Target sequence, the forespore capture DNA-binding protein RefZ from Bacillales: MKQERDTVSKRSVIQAAIQLFNNKGFHGTSVRDIASKAEVNVALISYYFNGKKGLAEFLMTSFLEGYVKEIEAAYQQLEGHSAKTCLIDAIERVMEYQYLNRQLARFVHREITFDSVLVREIMTTYLAKEKYYFTRILEVGFARKEFRPQPIDYIVMQMKGMLSMPFLHPQYILEVHHIQPNERYFIEKYNKQLYQWIQLTVCKEKKWDERPLVMNG

Starting binder, a nanobody of 123 residues: QVQLQESGGGLVQPGGSLRLSCAASGFTINDYTMSWVRQAPGEGREWVSDILHETGLTFYADSVKGRFTIARDNVKNTLYLLMDSLKSDDTAVYYCARHDSERILLVDELKHWGQGTQVTVSS

Folding the sequences together gives this model.
Amino acid sequence: MKQERDTVSKRSVIQAAIQLFNNKGFHGTSVRDIASKAEVNVALISYYFNGKKGLAEFLMTSFLEGYVKEIEAAYQQLEGHSAKTCLIDAIERVMEYQYLNRQLARFVHREITFDSVLVREIMTTYLAKEKYYFTRILEVGFARKEFRPQPIDYIVMQMKGMLSMPFLHPQYILEVHHIQPNERYFIEKYNKQLYQWIQLTVCKEKKWDERPLVMNG
Amino acid sequence: QVQLQESGGGLVQPGGSLRLSCAASGFTINDYTMSWVRQAPGEGREWVSDILHETGLTFYADSVKGRFTIARDNVKNTLYLLMDSLKSDDTAVYYCARHDSERILLVDELKHWGQGTQVTVSS
Repeated sequence: MKQERDTVSKRSVIQAAIQLFNNKGFHGTSVRDIASKAEVNVALISYYFNGKKGLAEFLMTSFLEGYVKEIEAAYQQLEGHSAKTCLIDAIERVMEYQYLNRQLARFVHREITFDSVLVREIMTTYLAKEKYYFTRILEVGFARKEFRPQPIDYIVMQMKGMLSMPFLHPQYILEVHHIQPNERYFIEKYNKQLYQWIQLTVCKEKKWDERPLVMNG
Repeated sequence: QVQLQESGGGLVQPGGSLRLSCAASGFTINDYTMSWVRQAPGEGREWVSDILHETGLTFYADSVKGRFTIARDNVKNTLYLLMDSLKSDDTAVYYCARHDSERILLVDELKHWGQGTQVTVSS
């Protein structure tokens, strides 16, 4: 029971922090706010996480470790699959990962827009790995004549924007487009458009002897 | 109407593996923190593992850490417990449970339970 109570307190702090950081921002949230919402003594936040900053670091690194592992899993299939298949798999994996973890996804995508020591560490550790794996898939696909010659850095930047948009900007999707961004139907429709962008922009045109394309498929 | 139904239990040898399933209906499983809890004969209920809502963060009791894996399939609306390297001490009825609060609840505070599935580890 003591072990259970300790882990419940730690988990409650994590859950409270995610909600408050999403609602009030990192700067607008105090350790006292988190302790009050989690119904714990404020000292436990220092004990488990070294304060608000340590808690934010834990949340961001936890999310990004899983995020990068999904891309890595797709990258590791290059030896046995086409680069196009690996690219689509990477996109599908990270979109599903973000959908299932969307409160953390929104928090992380928003926080990496600020210039701080923590954000710079995250860029050099996790976002550089994201770039590396996508770059390698694109390079292999170009070498195998699957992909058009493209300025790879800019393709990766465009992909990152498209991969993050539904999770960073749910209010825009809801209030401007009148679409429910948390519904699986929305993510499925969004992904179909993203796959079409890959086909039309990144993939080399098929030769005249290939089967006709299905425009809505 | 909230319903939870566990399955996948059975008799296994020490060192064996099992996968438990908990089918949820009446709610979306990703929207709630979900737990596995077990009860050995003549003992109280023991927390085994959590998966936190909409974050995918997982937690384990020390007695199962490294051997058990909690997971969810949001398409099937099903919670899983993958159990490896089973020991005789793992013999229990296993329940899945839903947390009905914004905070994480103690086992004694949980109100939505399945009927349980028996896991027996014996040689």

The site is almost entirely helical. Along the target's first helix, charged and polar residues such as E4, R11, S12 and Q15 mix with the hydrophobic V8, I14 and I18. To one side lies the target stretch from L100 to L104, and to the other are K37 and the loop residue E39. All structures and binding effects here are computed; none is measured.

In the starting model, the binder's W47, D50, L52, F59 and I104 surround target R11, with D50 supplying the opposite charge. CDR2 also reaches across to target N101 through L104. CDR3 follows the first helix and forms salt bridges with target K37 and E39.

Mutant 1 pairs T55→W in CDR2 with V107→K in CDR3. Under these swaps, interaction with the target is predicted to be strongly disfavored relative to the start. Originally, binder T55 rests against target I18 and L104, while binder V107 lies against target E4 and hydrogen bonds to it through the backbone. The mutant cannot be placed reliably, so its contacts are unknown. Tryptophan may be too large for the space, or lysine a poor substitute for a compact hydrophobic group, but the effects cannot be separated. Neither swap is kept.

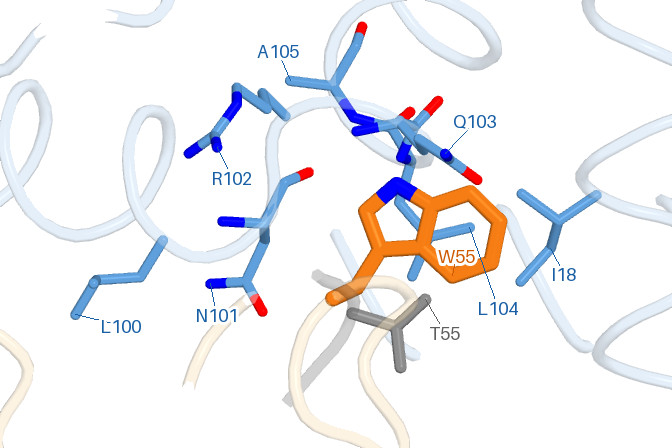
T55→W laid onto the earlier design's pose, with the old side chain gray, the new one orange and target residues including I18 and L104 blue. Only one of the repeated predictions is pictured each time, with dashes for its possible hydrogen bonds; only those that persist from model to model count as bonds in the text.

Mutant 2 carries R103→L in CDR3. The swap is predicted to be highly unfavorable for binding. Binder R103 forms a salt bridge with target E39, and with leucine there the model settles on no dependable arrangement. A plausible reading is that a hydrophobic side chain is poorly suited beside an acidic loop residue, where arginine offers a complementary charge. The start remains the best design so far.

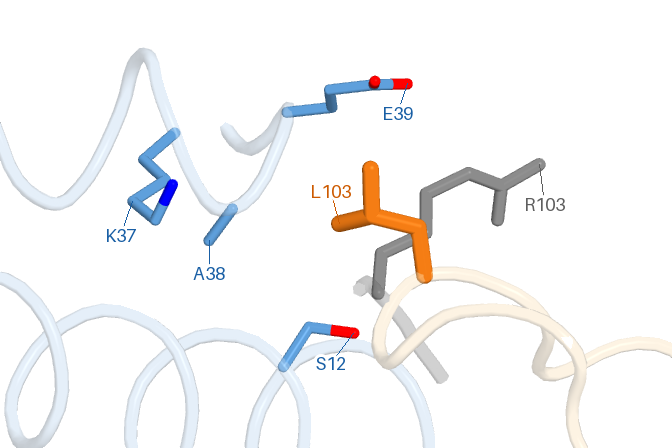
R103→L laid onto the earlier design's pose, near target S12, K37, A38 and E39.

Mutant 3 combines H53→A and E54→G in CDR2. After these swaps, the binder is expected to hold the target more tightly than the best design so far does. Binder H53 had leaned on and hydrogen bonded to target Q15, and binder E54 had a salt bridge to target R102 and a hydrogen bond to Q103. Now the alanine only grazes target Q103, and the glycine lightly brushes L100 through Q103. The CDR3 salt bridges to target K37 and E39 disappear too.

These losses do not explain the gain. Smaller residues may let the loop settle more comfortably, with glycine allowing backbone angles that others resist. Both swaps are carried forward, their separate contributions unknown.

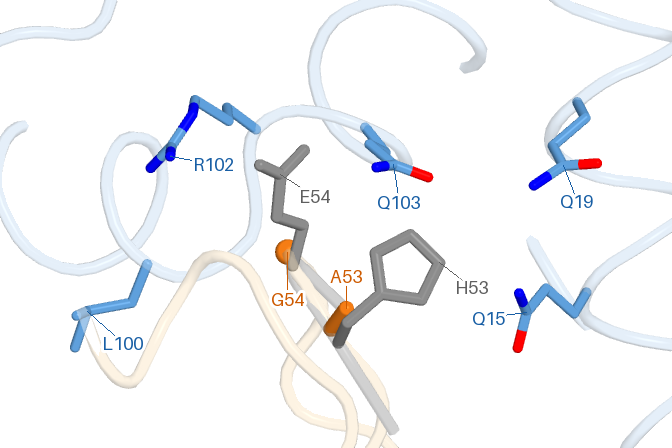
H53→A and E54→G with target Q15, Q19, L100, R102 and Q103.

Mutant 4 assesses E102→D in CDR3; in the prediction, the binder performs like the best design so far. Binder E102 has a backbone hydrogen bond to target Q15, which the shorter aspartate hardly reaches. Elsewhere, binder N30 gains a hydrogen bond to the backbone of target L100, and binder L57 slips off target L104. The charge is conserved, and these small shifts may offset each other. The glutamate stays.

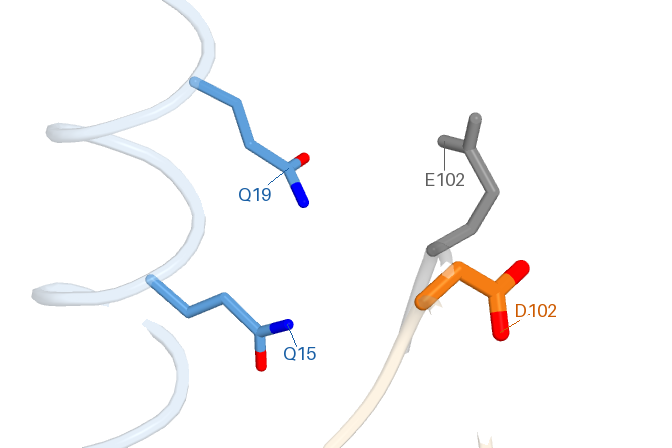
E102→D beside target Q15 and Q19.

Mutant 5 is G56→T in CDR2. Assuming the binder acquires this swap, the modelled complex is more stable. The glycine offers only a backbone hydrogen bond to target N101. Threonine preserves it, adds a side-chain hydrogen bond to the same residue, and nestles against target L100 and N101. The salt bridge from binder E102 to target K37 also returns. A small side chain with both a hydroxyl and a methyl seems to suit this partly polar, partly hydrophobic patch. The swap joins the best design so far.

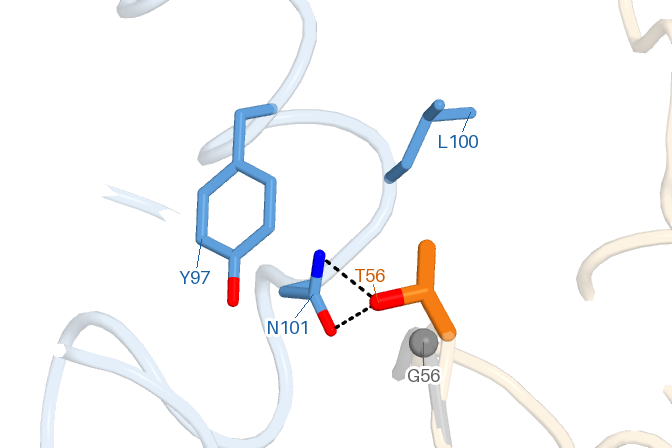
G56→T with target Y97, L100 and N101.

Mutant 6 carries H99→N, near the beginning of CDR3. Under this variant, interaction with the target is predicted to be favored. The histidine has no persistent target contact, and the asparagine only skims target Q15. The clearer changes are elsewhere: binder T55 regains its contact with target I18, and binder R103 settles against target E39 with its salt bridge restored. The benefit is probably indirect, with the smaller residue letting the loops sit better. This swap is also carried forward.

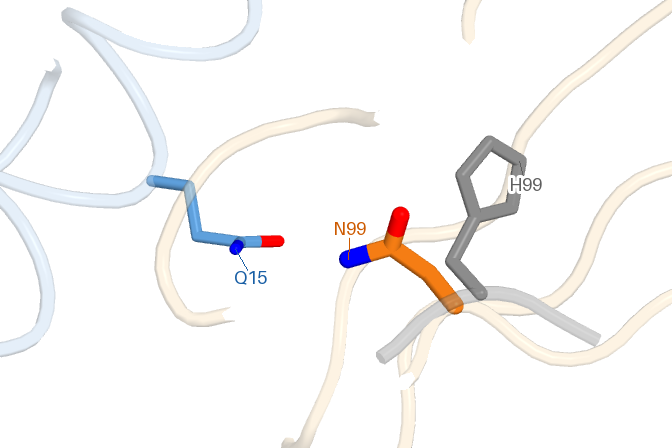
H99→N beside target Q15.

Mutant 7 introduces I104→H in CDR3. The swap is computed to be strongly unfavorable for binding. Binder I104 lies across target V8, R11, S12 and Q15, with a backbone hydrogen bond to S12. Histidine keeps much of that footprint and hydrogen bonds to target R11, but gives up the Q15 contact and the S12 bond. A new backbone hydrogen bond from binder S101 to target Q19 does not rescue it. This helix face appears to suit a branched aliphatic group better than a flat polar ring, and isoleucine stays.

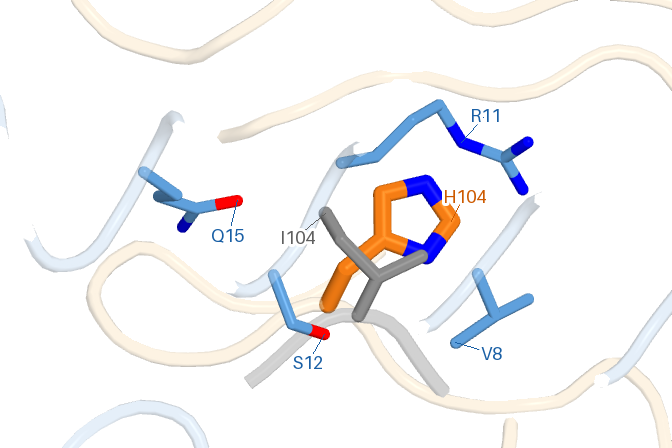
I104→H against target V8, R11, S12 and Q15.

Mutant 8 combines L57→I in CDR2 with N99→D in CDR3. After these swaps, the binder is predicted to hold the target more loosely than the best design so far does. Isoleucine touches target L104 just as leucine did. Aspartate loses the faint contact with target Q15, and binder L106 comes away from target R5. Such modest changes leave the cause unclear; either the altered branching or the added negative charge could disturb a loop. Both swaps are dropped.

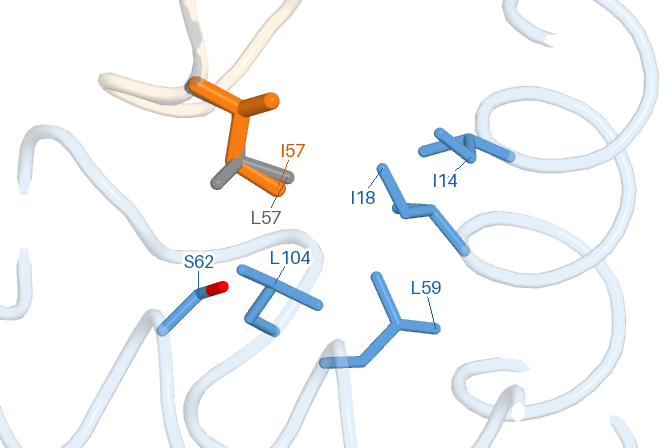
L57→I among target I14, I18, L59, S62 and L104.

Mutant 9 assesses L52→Q with T56→V, both in CDR2; the modelled binder underperforms the best design so far by a wide margin. Glutamine trades leucine's hydrophobic contact with target I14 for a hydrogen bond to the backbone of target R11. Valine keeps the backbone bond to target N101 and shifts its packing from L100 to Y97, but has no hydroxyl for the side-chain bond. Each swap reverses the polarity of its position, and either or both could be responsible. Neither is kept.

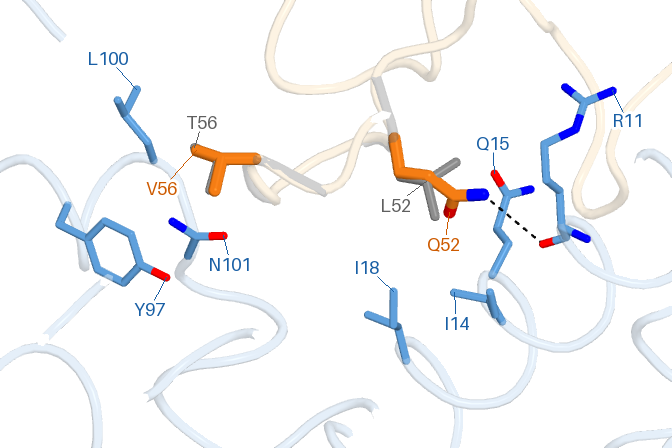
L52→Q and T56→V with target residues including R11, I14, Y97, L100 and N101.

Mutant 10 is V107→R in CDR3. If the binder acquires this swap, the complex is expected to be far less stable. Arginine might seem a natural partner for target E4, yet it finds no lasting contact, and valine's packing and backbone hydrogen bond there are gone. The disruption spreads: binder L52 leaves target I14, binder T55 leaves target I18, and binder E102 loses its backbone bond to target Q15. A long cationic side chain seems to unsettle the pose, which would also fit the lysine in mutant 1. Valine stays.

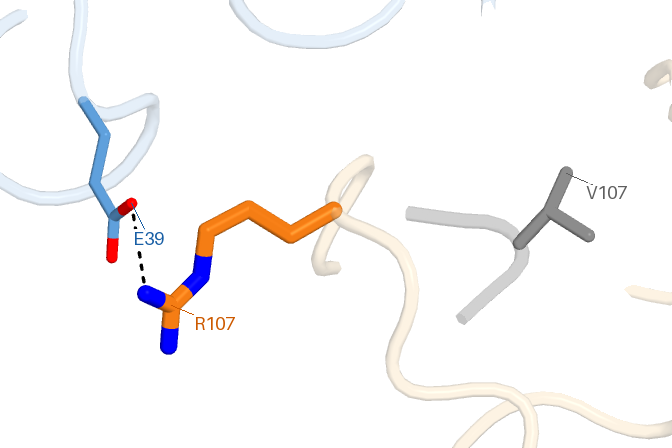
V107→R, with the old binder laid onto the new pose and target E39 drawn.

Mutant 11 pairs N30→L in CDR1 with G54→R in CDR2. Under these swaps, predicted interaction with the target is essentially unaffected. Leucine turns a glancing contact into real packing against target L100. Arginine gives up glycine's backbone hydrogen bonds to target R102 and Q103 and brings a like charge near R102. Binder T55 also loses target I18 and L104, and binder N74 loses target L100. A gain from the leucine may balance a cost from the arginine, though neither is tested alone. The best design so far is unchanged.

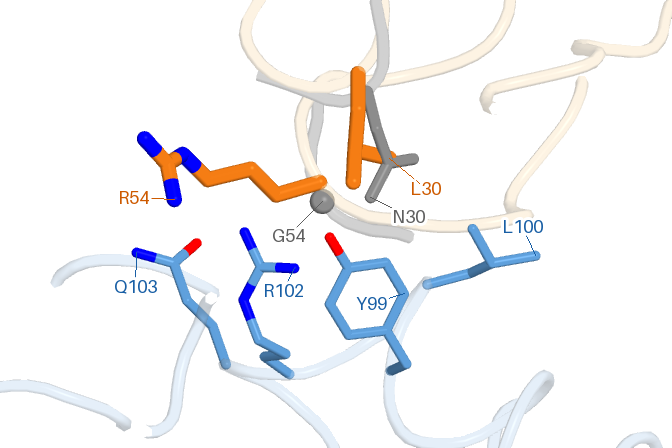
N30→L and G54→R with target Y99, L100, R102 and Q103.

Mutant 12 carries N99→P in CDR3. The swap is predicted to be unfavorable for binding. Proline lacks the asparagine's light touch on target Q15, and binder T33 loses its hydrogen bond to that residue. Binder G54 also lets go of the backbone of target R102 and Q103, although binder L52 gains contact with target R11. Proline restricts the backbone and has no amide hydrogen, so it may reshape the base of CDR3 and shift the neighboring loops. It is not carried forward.

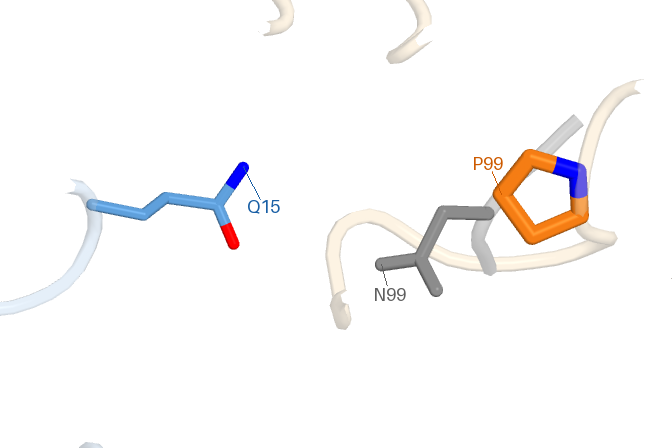
N99→P beside target Q15.

Mutant 13 introduces R103→G in CDR3. After this swap, the binder's modelled hold on the target is looser than that of the best design so far. Removing the side chain removes the packing and salt bridge with target E39, leaving only a faint contact with target Q15. Binder I104 loses its backbone bond to target S12 and binder T55 leaves target I18, while binder S101 gains a backbone bond to target Q19. Together with mutant 2, this suggests that arginine helps through its charge and perhaps by steadying CDR3. It stays.

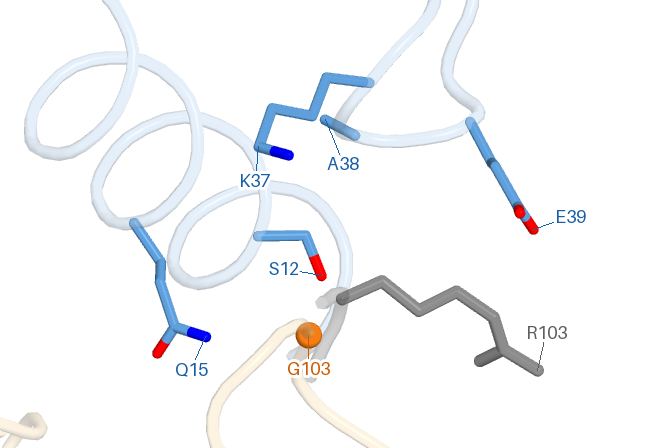
R103→G with target S12, Q15, K37, A38 and E39.

Mutant 14 assesses N99→G with L106→K, both in CDR3; the binder is predicted to perform much like the best design so far. Binder L106 covers target E4, R5 and V8, whereas lysine merely brushes V8, and the glycine makes no regular contact. Binder T33, L52 and T55 lose target Q15, I14 and I18 respectively. In exchange, binder N30 meets target L100 and binder E102 meets target Q19. The contacts do not readily explain why so much rearrangement costs so little. Neither swap is adopted.

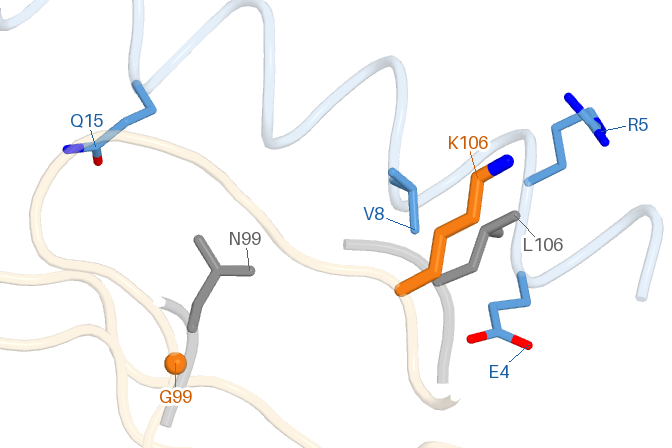
N99→G and L106→K with target E4, R5, V8 and Q15.

Mutant 15 is E102→N in CDR3. Assuming the binder acquires this swap, the computed complex is about as stable as before. Asparagine retains the backbone hydrogen bond to target Q15 but, being neutral, loses the salt bridge to target K37. Since aspartate is also tolerated here, the identity of this side chain seems to matter little among similar polar residues. The glutamate is retained.

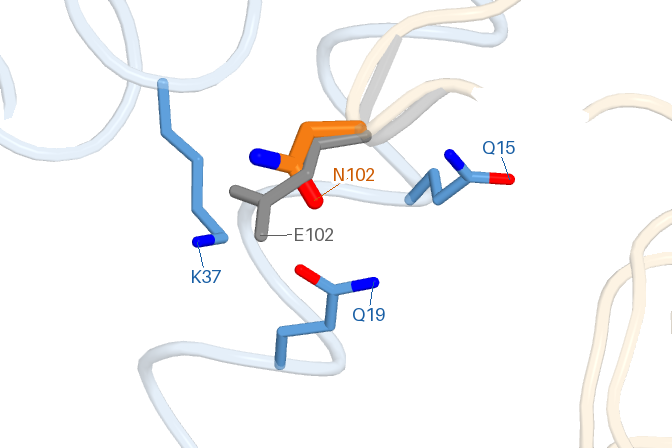
E102→N with target Q15, Q19 and K37.

The best design overall is mutant 6, which carries H53→A, E54→G, G56→T and H99→N. It is predicted to bind far better than the start, and its interface is modelled with confidence.

Final sequence: QVQLQESGGGLVQPGGSLRLSCAASGFTINDYTMSWVRQAPGEGREWVSDILAGTTLTFYADSVKGRFTIARDNVKNTLYLLMDSLKSDDTAVYYCARNDSERILLVDELKHWGQGTQVTVSS

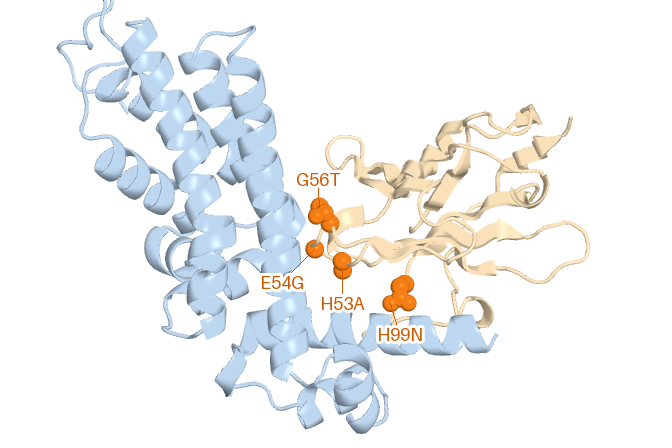
The whole final complex, with the target pale blue, the binder pale orange and the side chains that differ from the start as orange spheres.

The predictions favor a binder that lays aliphatic side chains along the target's first helix. The clearest cases are binder I104, across target V8, R11, S12 and Q15, and binder V107, at target E4, each reinforced by a backbone hydrogen bond. They also favor arginine at binder 103, facing target E39. Binder W47, D50 and F59 enclose target R11 and binder D31 pairs with target R102, though none of these is varied. Binder L52 covers target I14, but is changed only alongside another swap.

Against target L100 through L104, the favored CDR2 is compact. Alanine and glycine at binder 53 and 54 work as a pair, with the glycine bonding backbone to backbone in the final model, and threonine at binder 56 both packs and hydrogen bonds at target N101. At binder 99, asparagine is preferred to histidine or proline, probably for its effect on loop shape. Binder 102 accepts related polar residues.

The swaps to avoid, by these predictions, are leucine or glycine at binder 103, histidine at 104, arginine at 107 and proline at 99. The combinations T55→W with V107→K, L52→Q with T56→V, and L57→I with N99→D are also disfavored, without showing which member of each pair is to blame.